The target is a murein hydrolase activator EnvC family protein from an unclassified Cupriavidus.

Target sequence, possibly a single domain of the protein: SASRPPASSIRLQWPADGRVTAGFSPPASKGLSIAVPANGTVRAAAAGRAIHVGNLRGYGMLVIVKHSDDWLTVYGNLDQPLVTEGAQVSAGQDVGRMGASPSELHFEVRGNGKPVDPAAYLPSRG

Starting nanobody, numbered sequentially rather than by an antibody scheme: QVQLVETGGGLVQPGGSLRLSCTASGFDIEDDAMTWYRQAPGKQRELVAVIDWKDQDGNYTDSVRGRFTISRDNTKNMVYLQMNSLKPEDTAVYYCNVILEDSWGQGTQVTVSS

Folding the sequences together gives this model.
């Protein structure tokens, strides 16, 4: 698979402020695990449309946002979605909430259906 | 063993209709969001439709909205894509899958000839 998108690729914001507790290491991990405090909110990494909101085996409660024909982001292990399927979302808009205990957001970036390392599309964190 | 098999493709004139079927075996689709993707020659695979496990209406890419309908029959372990008002740009191999899975079957060829 391609290790880097073209120069006209997507630019993302971090979906949550916590530290990355596990990195991209396919096939074992197809995204990032990001620590989120109890009841913390999860934000859309870019503008798009919520094309799926619901439970999926292996991902728990999740939201998938389609940004273009080429790009999706996945927000898994949520306690509660904050958007409905079909809704337009803005970059930074709350799309989910984590549960009553501290937990980890599962965050994926999909380029043309394939998982890619989200770190390549997110801003640096000092 | 887990398998998804796509059928129902064929050659059709513009404006025609086809119904694609996807038969799942080795697992129950009841708890999964199911998708159709397509790949035209020389192009990358693209999402066409998704249907949630909770009886949600299908969600579609803009180019097919209003023309294609995804549906599921959990009793028969099948997913369908009804394609109406077909256009030459719909020509592609169509694939059924569980959402977010990146292993693919052979797909079914749809050819819309002007």

Every structure and outcome described here is a computer prediction, and nothing has been measured in the lab.

## Mutant 1: position 31

With arginine in place of the binder's Asp31, the mutant ranks about level with its parent, the best design so far. The aspartate only grazes target Leu56 and Arg57, and the arginine only grazes Arg57. The position seems too peripheral for even a charge reversal to matter, and the starting design remains the parent.

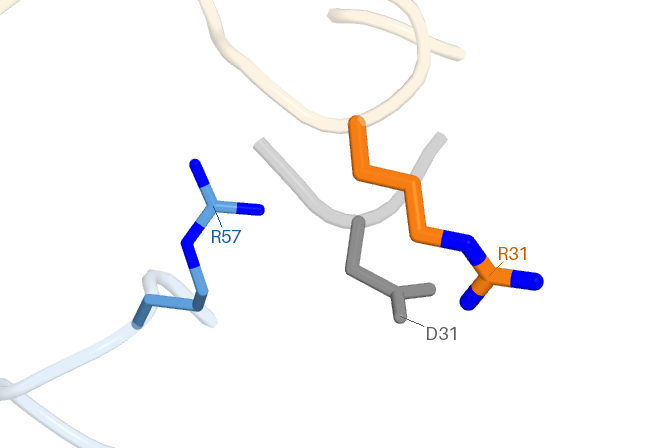
Arginine in place of Asp31 near target Arg57, with the old side chain in gray, the new one in orange and the target in blue. Here and below, any dashes link polar atoms that lie close in one sampled model; the text goes by what most predictions agree on, which may be fewer bonds.

## Mutant 2: positions 52 and 100

Tyrosines in place of the binder's Asp52 and Leu100 are expected to hurt greatly. In the parent, Asp52 rests against target His52, near the like charge of Glu85. Leu100 nestles among target Leu56, Tyr59, Ile64, Val74 and Arg110, with a backbone hydrogen bond to Arg110. A large, polar-tipped ring may not fit this mostly hydrophobic patch, but the mutant has no reliable pose, and neither substitution can be blamed alone.

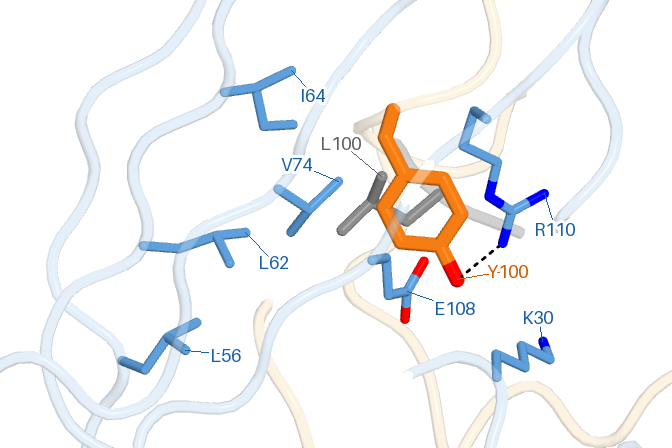
Tyrosine in place of Leu100, with target residues including Leu56, Ile64, Val74 and Arg110.

## Mutant 3: positions 32 and 99

A binder with asparagine in place of Asp32 and phenylalanine in place of Ile99 ranks far lower. The parent's Asp32 forms a salt bridge with target Arg57, while its Ile99 lies against target His52, Leu56 and Ile64. The pair removes a charge and enlarges a packed side chain. Either could matter, but the mutant cannot be placed on the target with confidence.

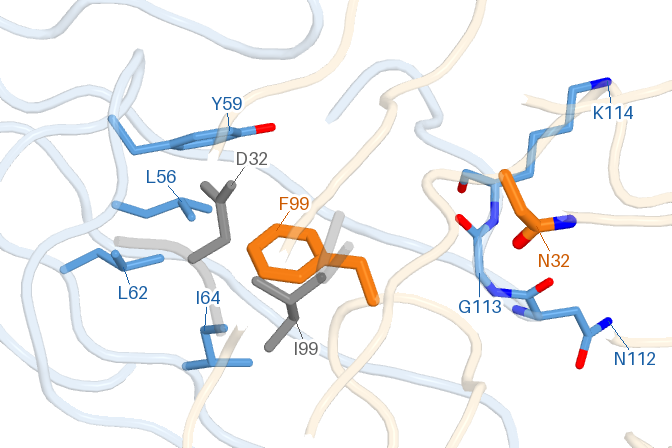
Phenylalanine in place of Ile99 and asparagine in place of Asp32, with target residues including Leu56, Tyr59 and Ile64.

## Mutant 4: position 99

With only phenylalanine in place of the binder's Ile99, the modelled interaction gets weaker. The pose is again uncertain, but a rigid ring plausibly fits less well than isoleucine against target His52, Leu56 and Ile64. The loss is smaller than in the double mutant, suggesting that the asparagine carries its own cost there. The parent is unchanged.

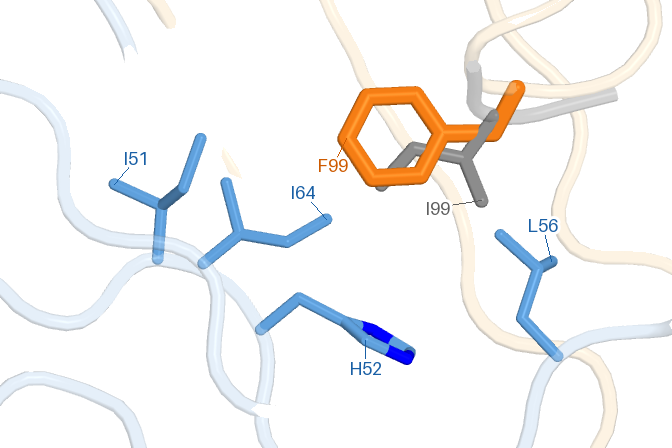
Phenylalanine in place of Ile99, with target Ile51, His52, Leu56 and Ile64.

## Mutant 5: positions 33 and 57

Valine in place of the binder's Ala33, with glycine in place of its Asp57, is expected to help greatly. Alanine hardly reaches target His52 and Leu56, whereas the larger valine packs against both. Binder position 57 makes no lasting contact before or after.

Elsewhere, binder Leu47 gains a backbone-to-backbone hydrogen bond with target Asp69, binder Val50 meets target Ile51, and binder Lys54 forms a salt bridge with target Glu85. A hydrogen bond from binder Thr61 to target Lys66 disappears, as does the close approach of two positive residues, binder Arg65 and target Arg49. Valine may fill a gap while glycine lets its loop settle, though their effects cannot be separated. This mutant becomes the parent.

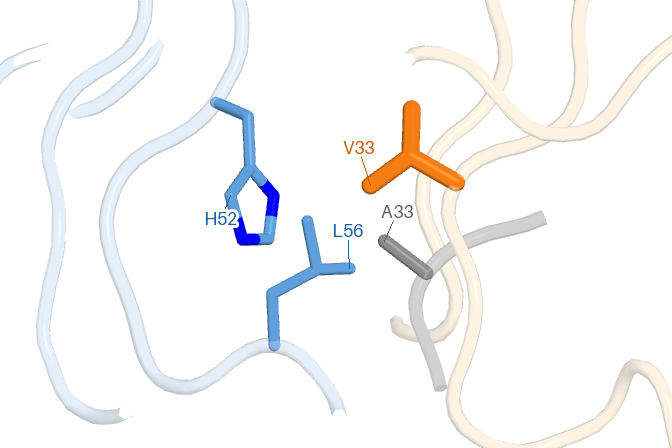
Valine in place of Ala33, with target His52 and Leu56.

## Mutant 6: positions 33 and 102

Given glutamate in place of Val33 and threonine in place of Asp102, the binder ranks far lower. The parent's Val33 contacts target His52 and Leu56, and its Asp102 pairs with target Lys30 and leans on Pro115. No dependable pose emerges, but adding a charge at a packing site and removing one from a salt bridge could both be costly.

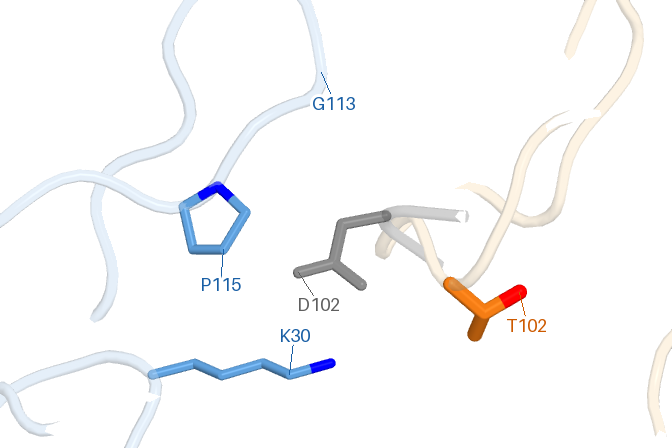
Threonine in place of Asp102, overlaid on the parent's pose, with target Lys30, Gly113 and Pro115.

## Mutant 7: positions 50 and 100

Glycine in place of the binder's Val50 and valine in place of its Leu100 make the modelled interaction much weaker. Glycine has no side chain to offer target Ile51, and valine is shorter than the leucine that reaches target Tyr59, Ile64 and Val74. Lost hydrophobic packing is a reasonable inference, although the mutant's own contacts are unresolved.

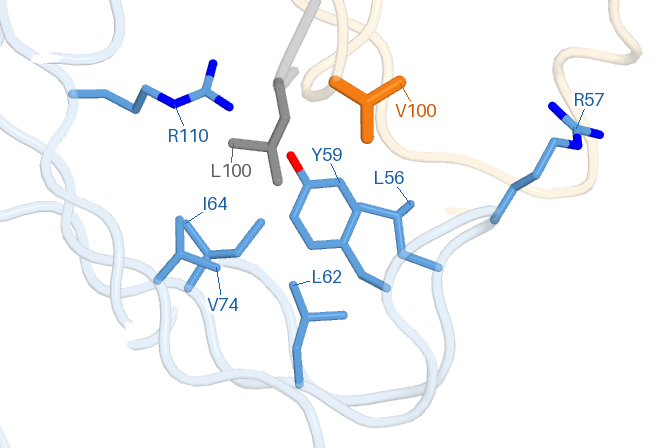
Valine in place of Leu100, overlaid on the parent's pose, with target residues including Tyr59, Ile64 and Val74.

## Mutant 8: position 32

Serine in place of the binder's Asp32 is expected to hurt. The aspartate forms a salt bridge with target Arg57, while the short, neutral serine finds no stable partner. Binder Leu100 also loses its packing against target Leu56. A negative charge here appears to help hold the binder in position, and the parent keeps it.

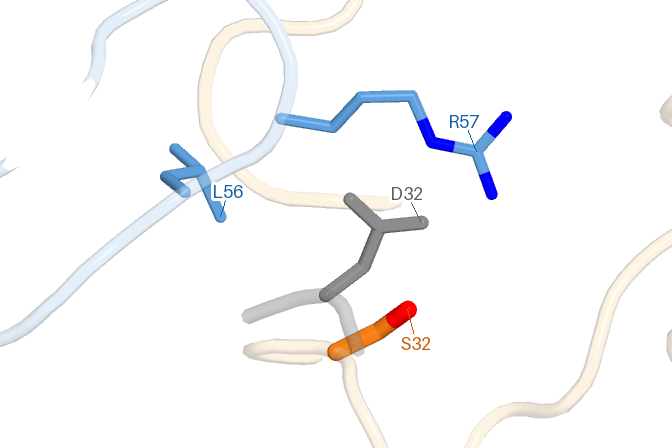
Serine in place of Asp32, with target Leu56 and Arg57.

## Mutant 9: position 53

With leucine in place of the binder's Trp53, the modelled interaction gets stronger. This CDR2 tryptophan only brushes target His52 and Asn55, and leucine makes no consistent contact, so the contacts do not explain the gain. Leu53 is carried forward in the new parent.

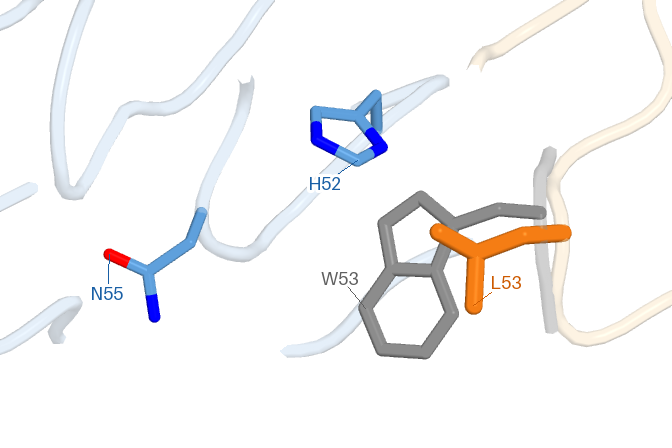
Leucine in place of Trp53, with target His52 and Asn55.

## Mutant 10: positions 50 and 100

A binder carrying serine in place of Val50 and methionine in place of Leu100 ranks much lower. In this parent, Val50 only skims target Ile51, while Leu100 sits against target Tyr59, Ile64, Val74 and Arg110. Flexible, unbranched methionine may not reproduce leucine's fit, but the polar serine could also contribute, and there is no trustworthy pose to consult.

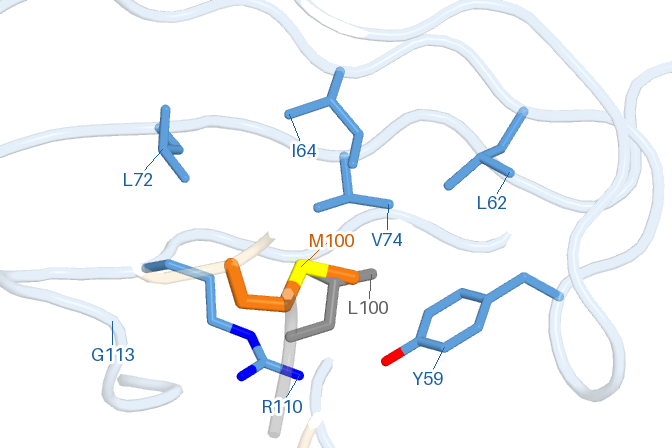
Methionine in place of Leu100, with target residues including Tyr59, Ile64, Val74 and Arg110.

## Mutant 11: position 102

Glutamate in place of the binder's Asp102 weakens the modelled interaction. Both acids form a salt bridge with target Lys30 and touch Pro115, but in the mutant, binder Gln44 loses its hydrogen bond to target Asn112. The extra methylene may preserve local contacts at the price of nudging the framework. Asp102 stays.

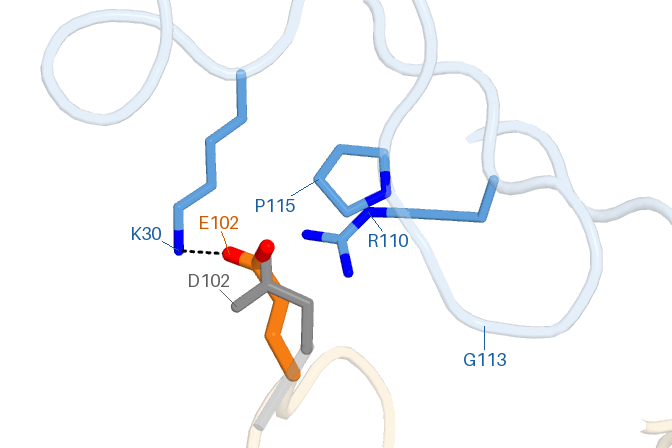
Glutamate in place of Asp102, with target Lys30, Arg110, Gly113 and Pro115.

## Mutant 12: positions 33 and 100

Together, isoleucine in place of the binder's Val33 and arginine in place of its Leu100 are expected to hurt badly. Isoleucine keeps valine's contact with target His52 and adds Leu56. Arginine still touches target Tyr59 but leaves Ile64, Val74 and Arg110, and its backbone bonds to target Lys30 instead.

Binder Ile99 takes over the backbone bond to target Arg110, and binder Asp102 loses its salt bridge. This suggests that CDR3 shifts to keep a charge out of the hydrophobic patch, though neither substitution is tested alone.

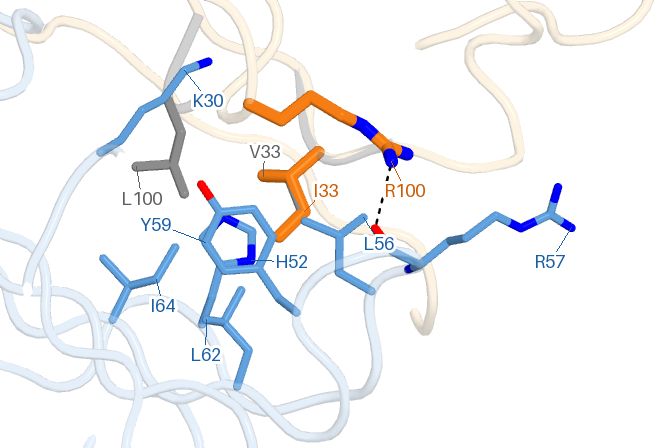
Arginine in place of Leu100 and isoleucine in place of Val33, with the parent overlaid on the new pose and target residues including Lys30, His52 and Tyr59.

## Mutant 13: position 100

With proline in place of the binder's Leu100, the mutant ranks far lower. Proline touches target Leu56 and Tyr59 but gives up Ile64, Val74 and Arg110, and its backbone bond moves to target Lys30. Its compact ring lacks leucine's reach and probably reshapes the loop. New contacts, including a backbone bond from binder Glu101 to target Arg110, apparently do not compensate, and binder Gln44 parts from target Asn112.

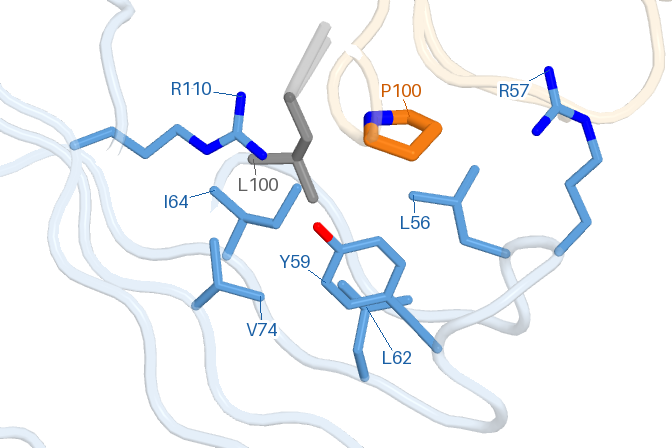
Proline in place of Leu100, with target residues including Leu56, Tyr59, Ile64 and Arg110.

## Mutant 14: positions 50 and 100

When the binder has lysine in place of Val50 and glutamine in place of Leu100, the modelled interaction gets far weaker. The valine lightly touches target Ile51, and the leucine covers the patch around target Ile64 and Val74. Both replacements bring polar groups toward greasy surfaces, a likely mismatch, though the pose is too uncertain to show it.

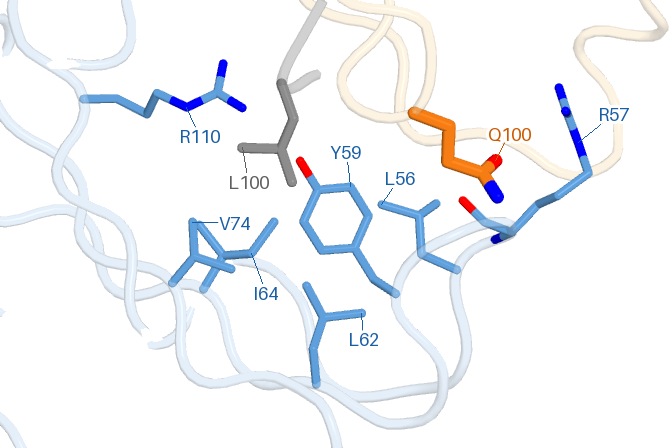
Glutamine in place of Leu100, overlaid on the parent's pose, with target residues including Tyr59, Ile64 and Val74.

## Mutant 15: position 100

Asparagine in place of the binder's Leu100 is expected to hurt severely. Of leucine's packing partners, only target Tyr59 remains. Asparagine hydrogen-bonds to the backbone of target Arg57, and its own backbone bonds to target Lys30, while binder Asp102 loses its salt bridge and binder Gln44 its hydrogen bond. The new polar contacts seem a poor exchange for hydrophobic burial, and the parent retains Leu100.

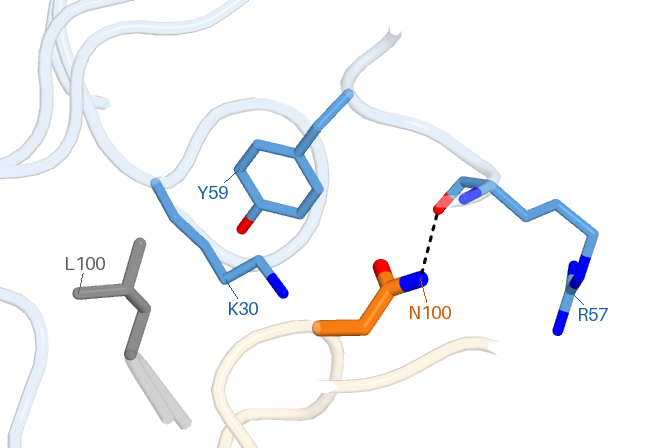
Asparagine in place of Leu100, with the parent overlaid on the new pose beside target Lys30, Arg57 and Tyr59.

## Mutant 16: position 59

Serine in place of the binder's Asn59 leaves the ranking essentially unchanged. Asparagine lies against target Ile51, whereas serine has no persistent contact, so this bit of packing appears dispensable. The substitution is not carried forward.

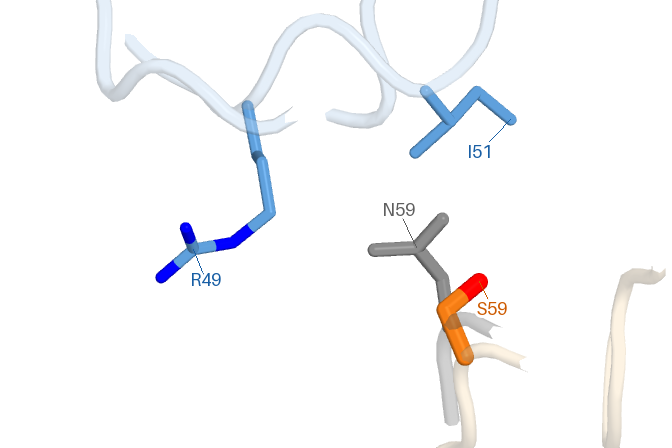
Serine in place of Asn59, with target Arg49 and Ile51.

## Mutant 17: positions 32 and 99

With methionine in place of Asp32 and tryptophan in place of Ile99, the binder ranks much lower. In the current parent, Asp32 is only in glancing contact with target Leu56 and Arg57, and Ile99 fits against target Ile64 and Leu72. The mutant has no convincing pose. Tryptophan may be too bulky, as phenylalanine seems to be, but the missing acid could matter too.

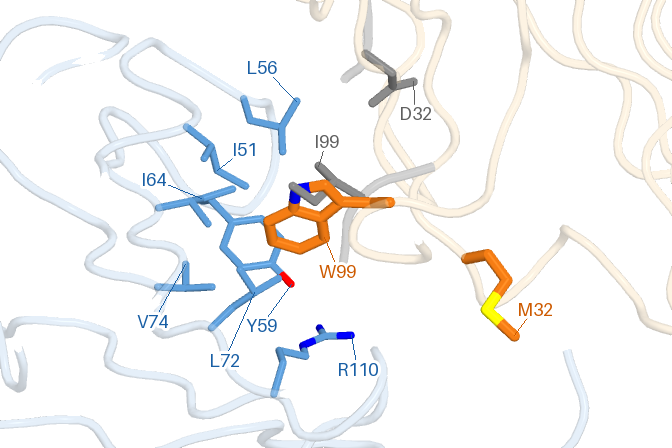
Tryptophan in place of Ile99 and methionine in place of Asp32, with target residues including Leu56, Ile64 and Leu72.

## Mutant 18: positions 27 and 28

Tyrosine in place of the binder's Phe27 and glutamate in place of its Asp28 strengthen the modelled interaction. Neither original CDR1 residue holds a regular contact with the target. Tyrosine now packs against target Arg57 and hydrogen-bonds to it, and glutamate bonds to the same arginine through its backbone. Binder Arg45 also gains a hydrogen bond to the backbone of target Asn112. Fuller engagement of Arg57 plausibly explains the gain, with the credit going to the pair. Both substitutions are kept.

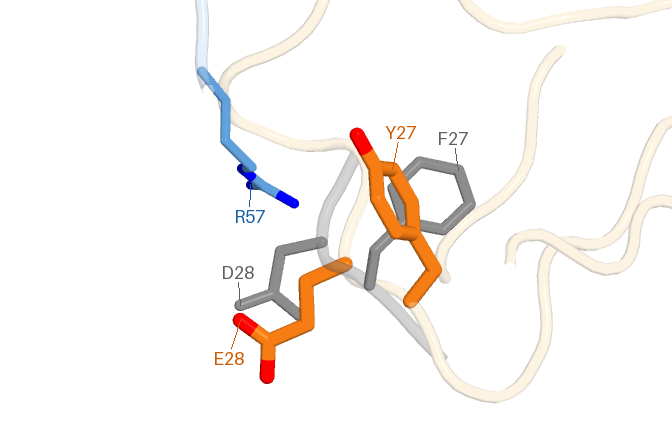
Tyrosine in place of Phe27 and glutamate in place of Asp28, with target Arg57.

## The resulting design

Mutant 18 is the best design overall. It carries Tyr27, Glu28, Val33, Leu53 and Gly57, ranks far higher than the starting nanobody, and has a confidently predicted interface.

Final sequence: QVQLVETGGGLVQPGGSLRLSCTASGYEIEDDVMTWYRQAPGKQRELVAVIDLKDQGGNYTDSVRGRFTISRDNTKNMVYLQMNSLKPEDTAVYYCNVILEDSWGQGTQVTVSS

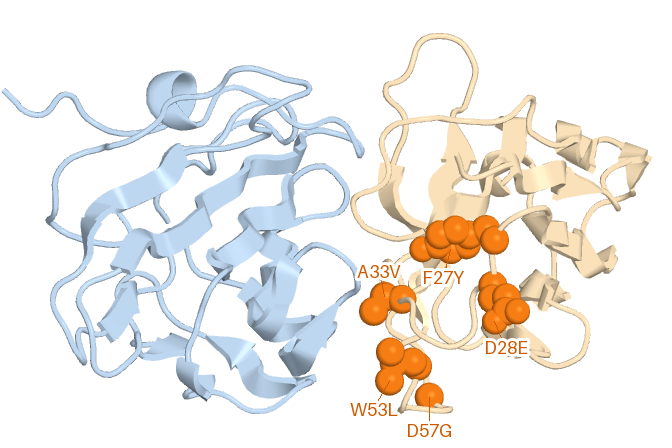
The whole final complex, with the target in pale blue, the binder in pale orange and the side chains that differ from the start as orange spheres.

## What the predictions favor

The predictions favor an aliphatic anchor in CDR3, with binder Leu100 against target Tyr59, Ile64, Val74 and Arg110, and binder Ile99 against target Ile64 and Leu72. Every mutant that replaces Leu100 ranks far lower, although only proline and asparagine are tested alone. At binder position 102, beside target Pro115, aspartate is preferred to glutamate, even though its salt bridge with target Lys30 is absent from the final model.

In CDR1, they favor surrounding target Arg57 with an acid at binder position 32 and hydrogen bonds from the Tyr27 and Glu28 pair. Binder Val33, introduced together with Gly57, supplies compact packing against target His52, and leucine is preferred to tryptophan at binder position 53 for no evident reason. The framework contributes too, with binder Gln44 and Arg45 bonding to target Asn112, and binder Leu47 and Thr61 to target Asp69. Binder positions 31 and 59 each tolerate the one substitution tried.

In the binder, the predictions argue against aromatic bulk at position 99, polar residues or proline at 100, loss of the charge at 32 and a longer acid at 102. On the less direct evidence of double mutants, they also discourage a charge at 33 and glycine or polar side chains at 50.